# Designing a minibinder against an LptE family protein

The target is an LptE family protein from Cytophagales.

Target sequence: MTINNFTLQTAGGPANLPLDLTERLKEYYQRYTNLKVIPSGGDLVLEGAIAGYDLVAVAPTATDQAGLNRLQITVQVRFTNNKDDTKSFEQPFSFYQDFPQNQTLSQNESRLVPKILDQIILDVFNKTAADW

Starting minibinder sequence: GAVERAVAEAAPLLAEHFGEPEVQAMFEEAKRTGSPEDKEAVRVHTMRPLLRALDSIFERQPLSRSQRVRTLKLAMGIAKRGYERNLQ

Structure prediction before any mutation:
């Protein structure tokens, strides 16, 4: 399996986000599969880009106390299976974490970004390697 | 063995997940709509706590790579059966 370095296609977010995502993906596949992660020439190729890094307000419901801010990360992924192209795909993956509107993104980013990335990696792994 | 102990540790965490009121509401909505998208959302939501639980278990119990792969496969079988049971 080859995991090419992810790129940055958005203005927002930490500068190391694509590298961090790439290294976390490699670690995840090494942890849960017998696949060898090799620099090039893999039968399976995973690559993509950070396509979105968005902060939006989430309105409170009538019974909620305070509104929330939502940090959403979107990763565009291309997966190529050179042995079975019917399993190849190209699609976005996104996940979010909410935090209280009385707090800033800078107070929460280091805590939330890893949680969001871990979920995106899980969703990518689920589509590429977990079959049920 | 180590694999069977890891699976036995993950199984009650999955049962706890399926017992959560929010998770049960997702199953009821998926059954009500019959939507493939809602069923897929519940499946993805089931896999998330499974893999988080396995990450925690593997940090505490160093298993070989092949043992982790087998543990995941067995735990996914348990998750699949729970998912199917809740969609009946």

All structures and binding outcomes here are computed, with each ranking drawn from a predicted interface and none from a measurement.

## Contacts along binder helices 3 and 4

The first design changed lysine 80 to arginine in binder helix 4 and ranked about level with the starting sequence. Both long, positive side chains packed against target Trp132, so little changed. The starting sequence remained the template, the best design so far, which was replaced only when another ranked better.

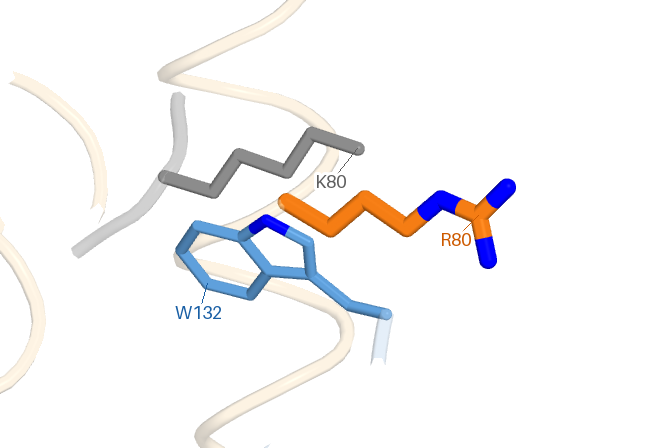
Lysine 80 to arginine beside target Trp132, with the old side chain gray, the new one orange and the target's residues blue. Here and below, any dashes link polar atoms that lie close in one sampled model; the description keeps to bonds found in a majority of the models.

Mutating arginine 48 to proline in helix 3 gave a design that ranked worse. Arg48 had packed against target Gln119 and formed a salt bridge with Asp123. The mutant could not be placed reliably, but proline lacks the charge and tends to disrupt helices, and either may have mattered.

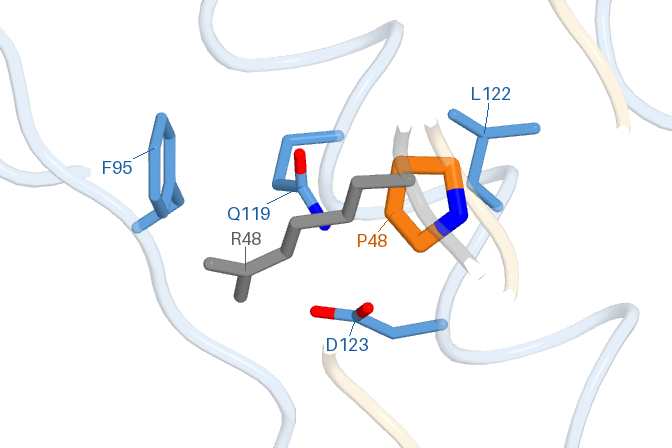
Arginine 48 to proline near target Gln119, Leu122 and Asp123.

With valine 69 changed to methionine in helix 4, the design ranked worse. Val69 had rested against target Thr33. The longer methionine may have crowded that spot, although the predicted arrangement was too uncertain to tell.

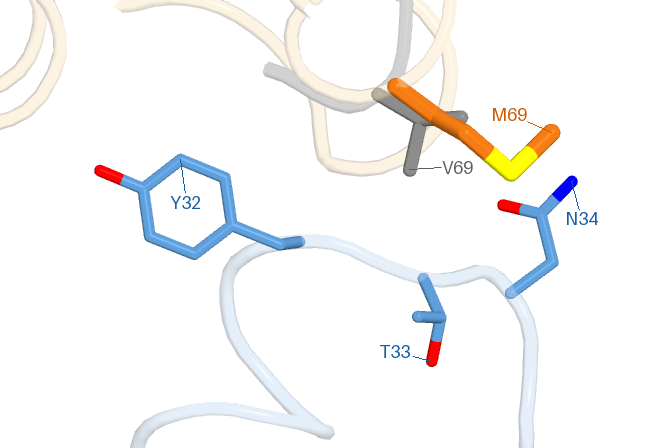
Valine 69 to methionine near target Tyr32, Thr33 and Asn34.

Changing methionine 76 to serine in helix 4 produced a design that ranked far better. Met76 had packed against target Ala130, whereas serine only grazed Trp132. Binder Arg43 gained a hydrogen bond to the Trp132 backbone, while binder Arg48 lost its packing on Gln119. The smaller side chain may have let the target's C-terminus settle more favorably. This design became the template.

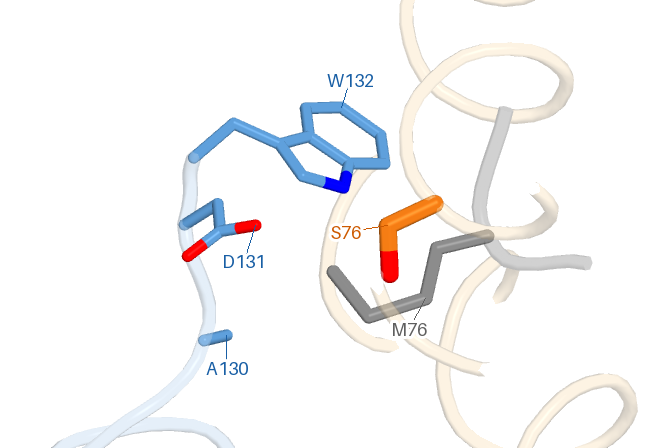
Methionine 76 to serine near target Ala130, Asp131 and Trp132.

## The target's Thr33 loop and Asp123 helix

The next design combined arginine 65 to lysine with lysine 73 to arginine, both in helix 4, and ranked worse. Arg65 had hydrogen-bonded to the backbone of target Gln30, Thr33 and Leu35 and packed against Gln30 and Asn34. Lysine kept only the Thr33 bond, and binder position 73 lost a faint contact with target Asp131. Arginine's broad guanidinium group probably suits this stretch of backbone better, though neither mutation was tested alone.

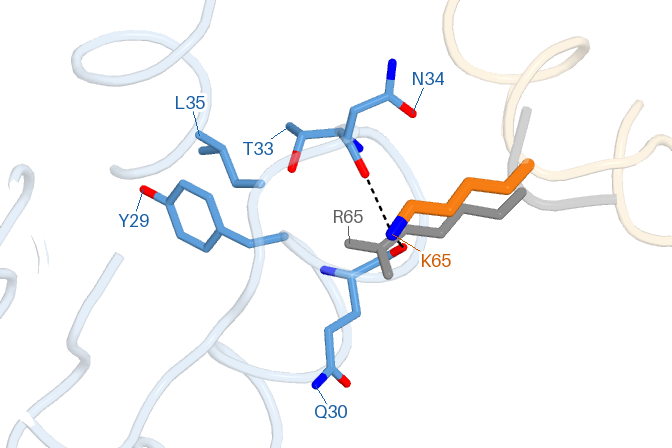
Arginine 65 to lysine near target Gln30, Thr33, Asn34 and Leu35.

Arginine 65 to glutamine, paired with lysine 80 to isoleucine, ranked far worse. No dependable complex was predicted. Shorter, neutral side chains had replaced both the binder's link to the target's Thr33 loop and a contact with Trp132, so either could have been responsible.

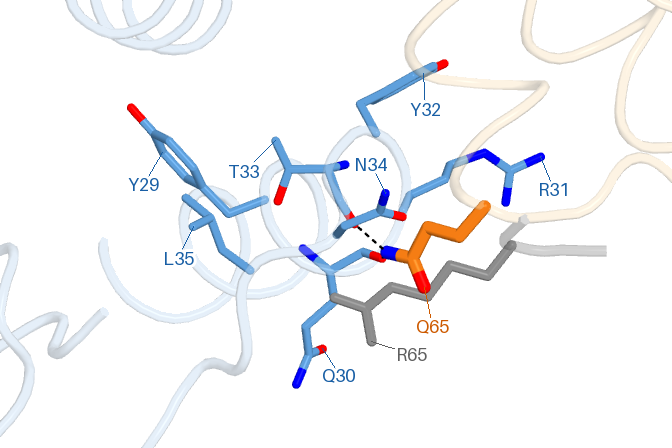
Arginine 65 to glutamine near target Gln30, Thr33 and Leu35.

A design carrying arginine 48 to alanine and serine 76 to valine ranked far worse, with its placement left uncertain. Alanine could not reproduce Arg48's salt bridge with target Asp123 and was unlikely to reach Leu122. Valine added hydrophobic bulk near target Trp132, a second possible cost.

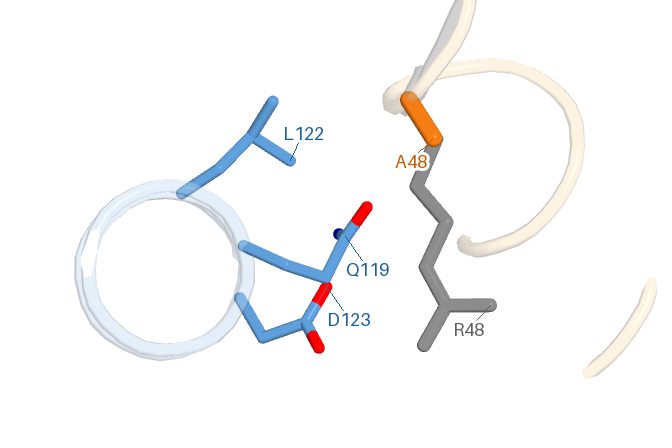
Arginine 48 to alanine near target Gln119, Leu122 and Asp123, with the mutant laid onto the template's pose.

## Around target Tyr32 and Trp132

When aspartate 55 to leucine in helix 3 accompanied arginine 68 to tryptophan in helix 4, the design ranked far worse. Asp55 had formed a salt bridge with target Arg31, hydrogen-bonded to Tyr32 and packed against Tyr28 and Tyr32. Leucine retained only the Tyr32 packing. Binder Arg68 had bonded to the backbone of target Arg31 and packed against that residue, but tryptophan made these contacts with Tyr32 instead. Hydrophobic bulk seemed a poor exchange for the polar network.

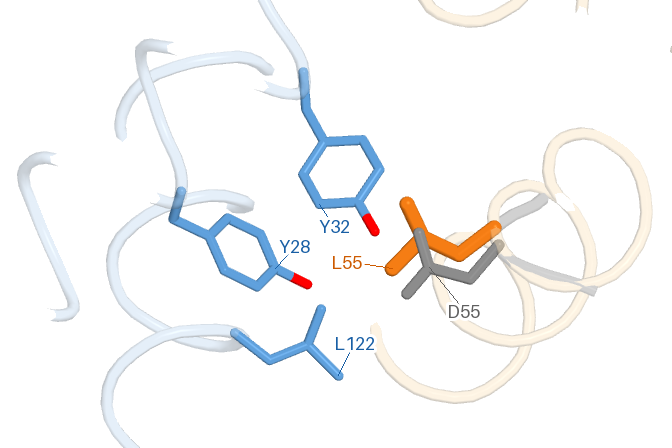
Aspartate 55 to leucine near target Tyr28, Tyr32 and Leu122, with the template laid onto the new pose.

Leucine 72 to phenylalanine and lysine 80 to glutamate, both in helix 4, together ranked far worse. Leu72 had packed against target Tyr32 and Phe125, where a rigid ring might not fit. Glutamate reversed the charge beside target Trp132. Without a trustworthy model of the complex, these explanations remained conjectures.

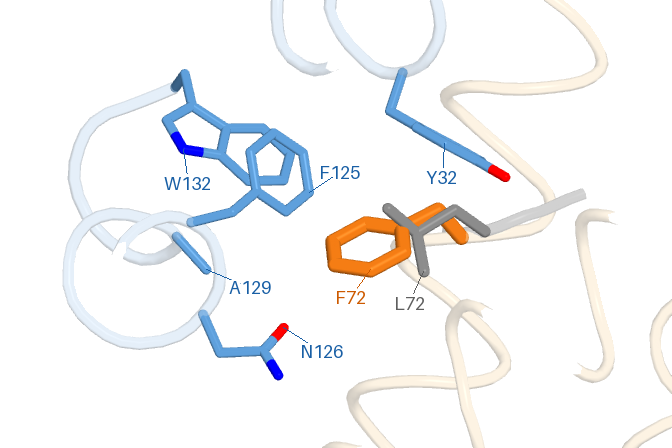
Leucine 72 to phenylalanine near target Tyr32, Phe125 and Asn126.

Another design joined arginine 43 to phenylalanine in helix 3 with arginine 65 to tyrosine in helix 4. It ranked far worse and had no well-defined binding position. Arg43 had hydrogen-bonded to target Asn126 and the Trp132 backbone, which a phenylalanine side chain cannot do. Tyrosine was likewise unlikely to match Arg65's bonds to the target backbone.

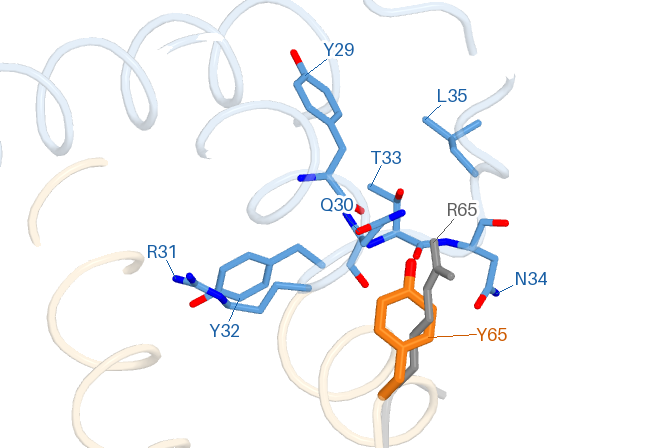
Arginine 65 to tyrosine near target Gln30, Thr33 and Leu35, with the mutant laid onto the template's pose.

The pairing of arginine 68 to tyrosine with leucine 72 to valine ranked far worse. These neighbors on helix 4 had contacted target Arg31, Tyr32 and Phe125. Their replacements may have disturbed both backbone bonding and hydrophobic packing, but the prediction gave no firm arrangement to inspect.

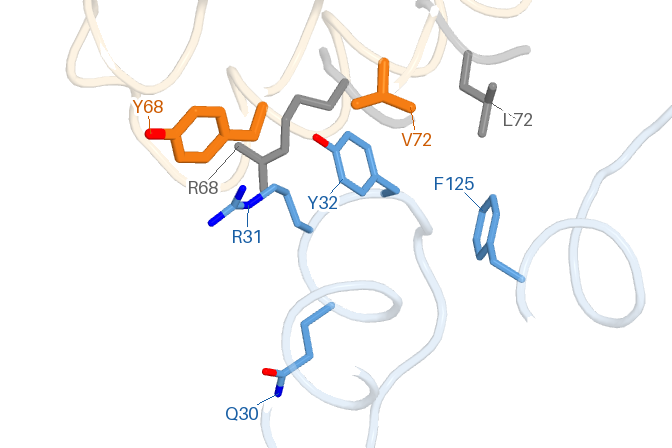
Arginine 68 to tyrosine and leucine 72 to valine near target Arg31, Tyr32 and Phe125.

Leucine 63 to alanine, in a binder loop, was combined with lysine 80 to arginine, and the design ranked far better. Position 63 had no lasting target contact before or after, and Arg80 packed against target Trp132 as lysine had. The local contacts therefore did not explain the gain, although binder Arg68 and Val69 both acquired packing against target Tyr32. Arg80 alone had made little difference on the earlier template, but Ala63 was never tested separately. Both mutations joined Ser76 in the new template.

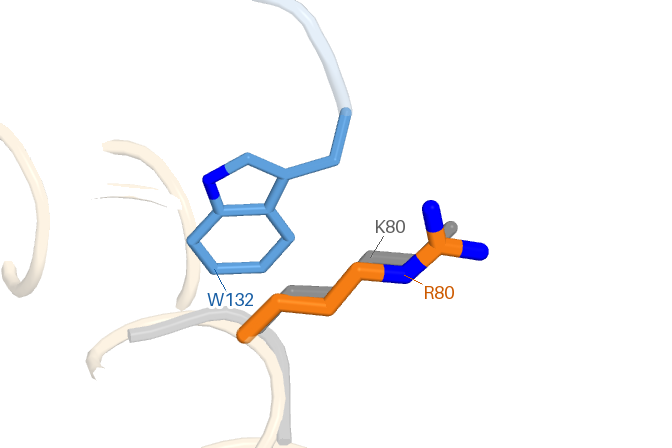
Lysine 80 to arginine beside target Trp132.

## The target's aromatic residues and their polar neighbors

With arginine 68 to histidine and lysine 73 to serine in helix 4, the design ranked far worse. His68 still packed against target Arg31 and Tyr32 but lacked the hydrogen bond to the Arg31 backbone. Position 73 lost its glancing contact with target Asp131, and binder Leu51 stopped packing on Tyr32. The missing hydrogen bond was a plausible, unconfirmed cause.

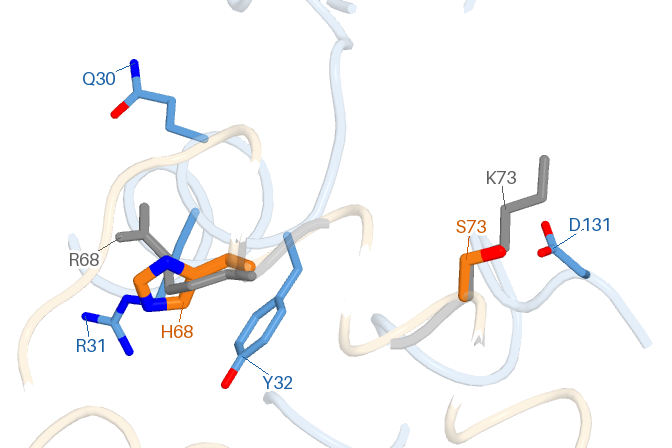
Arginine 68 to histidine and lysine 73 to serine near target Arg31, Tyr32 and Asp131.

On its own, aspartate 55 to valine ranked far worse. Valine packed against target Tyr32 but gave up the salt bridge with Arg31 and the hydrogen bonds to Tyr28 and Tyr32. Binder Arg43 and Met47 also lost their packing on target Trp132. New contacts elsewhere, including a salt bridge from binder Glu40 to target Lys127, apparently did not compensate.

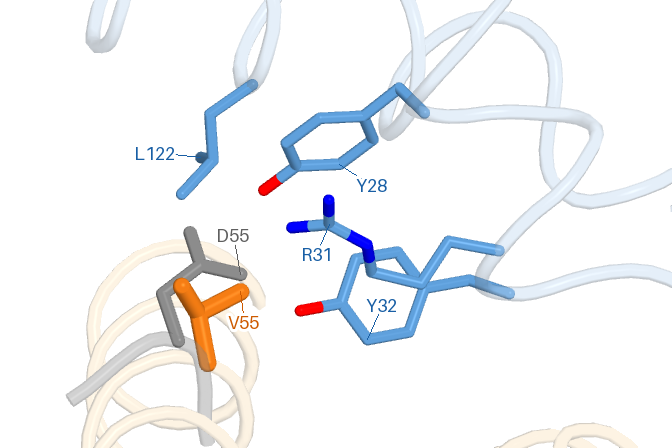
Aspartate 55 to valine near target Tyr28, Arg31 and Tyr32.

The design with phenylalanine 58 changed to methionine in helix 3 ranked worse. Phe58 had packed against target Tyr32, which methionine merely brushed. A flat ring probably offered the tyrosine a better surface than a flexible chain did.

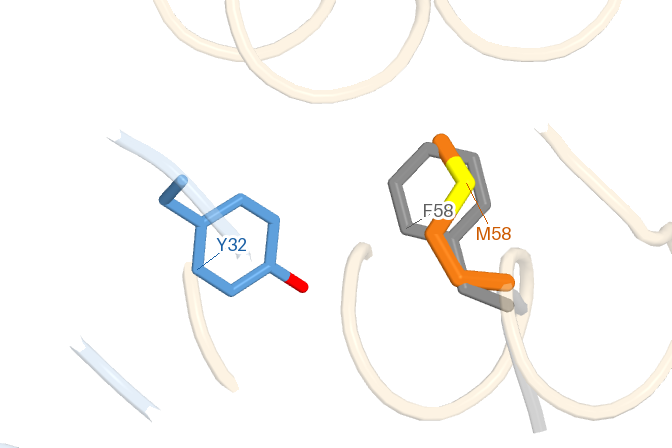
Phenylalanine 58 to methionine beside target Tyr32.

Arginine 43 to glutamate together with arginine 80 to phenylalanine ranked far worse, and no convincing complex emerged. Both arginines had packed against target Trp132, and Arg43 had also hydrogen-bonded to Asn126. Removing their positive charges near the target's acidic C-terminal end may have been costly, though their separate effects were unknown.

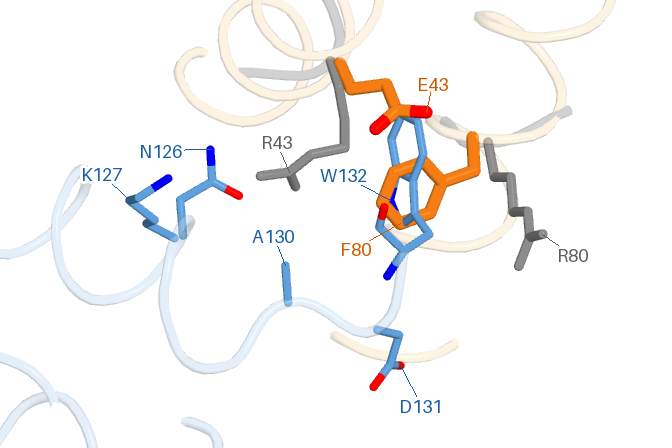
Arginine 43 to glutamate and arginine 80 to phenylalanine near target Asn126 and Trp132, with the mutant laid onto the template's pose.

Changing aspartate 55 to serine gave a design that ranked far worse. Serine made only marginal contact with target Tyr28 and Tyr32, and binder Leu51 and Leu54 lost their packing on Tyr32. Binder Arg68 now lay close to the like-charged target Arg31. Taken with the leucine and valine designs, this suggested that the site needed a carboxylate, and that a small polar group was not enough.

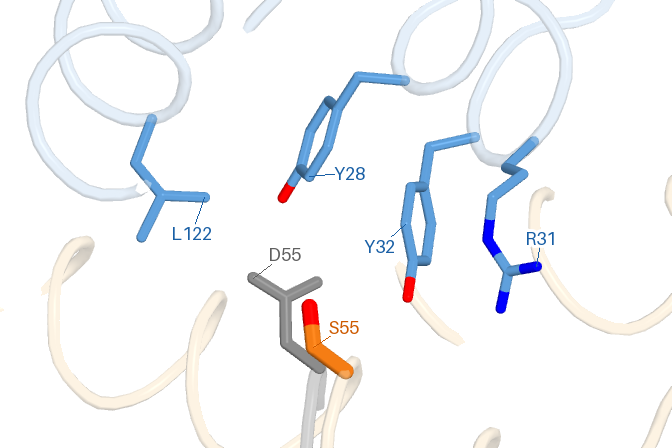
Aspartate 55 to serine near target Tyr28, Arg31 and Tyr32.

Tested alone, leucine 72 to valine ranked worse. The shorter side chain kept its packing on target Tyr32 but no longer packed against Phe125, and binder Leu51 lost its Tyr32 packing. Leucine appeared to have the length and shape to span both rings.

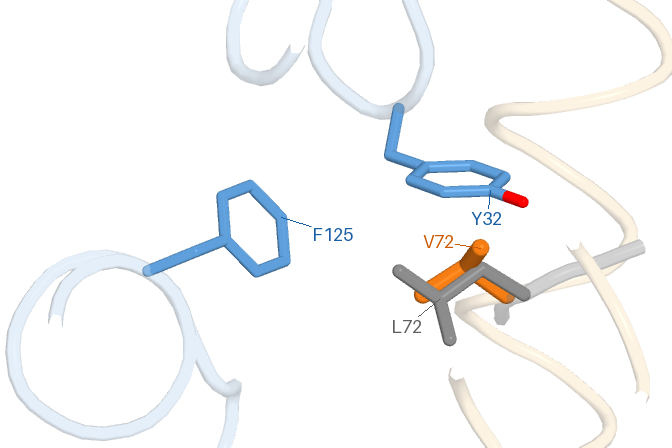
Leucine 72 to valine near target Tyr32 and Phe125.

## The interface as a whole

The best design carried methionine 76 to serine, leucine 63 to alanine and lysine 80 to arginine. It ranked far better than the starting sequence, and its interface was predicted with confidence.

Final sequence: GAVERAVAEAAPLLAEHFGEPEVQAMFEEAKRTGSPEDKEAVRVHTMRPLLRALDSIFERQPASRSQRVRTLKLASGIARRGYERNLQ

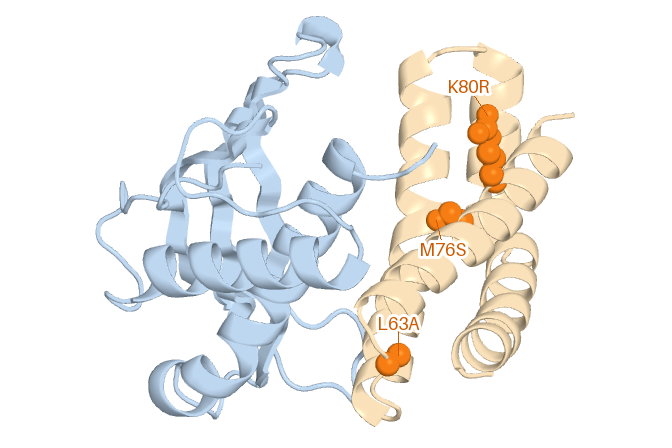
The final complex, with the target pale blue, the binder pale orange and the side chains that differ from the start as orange spheres.

The predictions favor surrounding target Tyr32 with hydrophobic side chains, including an aromatic Phe58, a compact Val69 and a Leu72 that also reaches target Phe125. Binder Leu51 and Leu54 join this cluster but were never mutated. Beside it, the clearest preference is for binder Asp55, whose carboxylate suits target Arg31, Tyr28 and Tyr32.

Arginines appear favored at binder positions 65 and 68 for bonding to the target backbone, at 48 for target Asp123, and at 43 for target Asn126 and Trp132, although most of that evidence comes from paired mutations. Near Trp132, the predictions favor a small serine at binder position 76 and accept lysine or arginine at 80. They argue against proline at 48, bulk at 69 or 76, shortening Leu72, and trading the interface's charged residues for hydrophobic ones.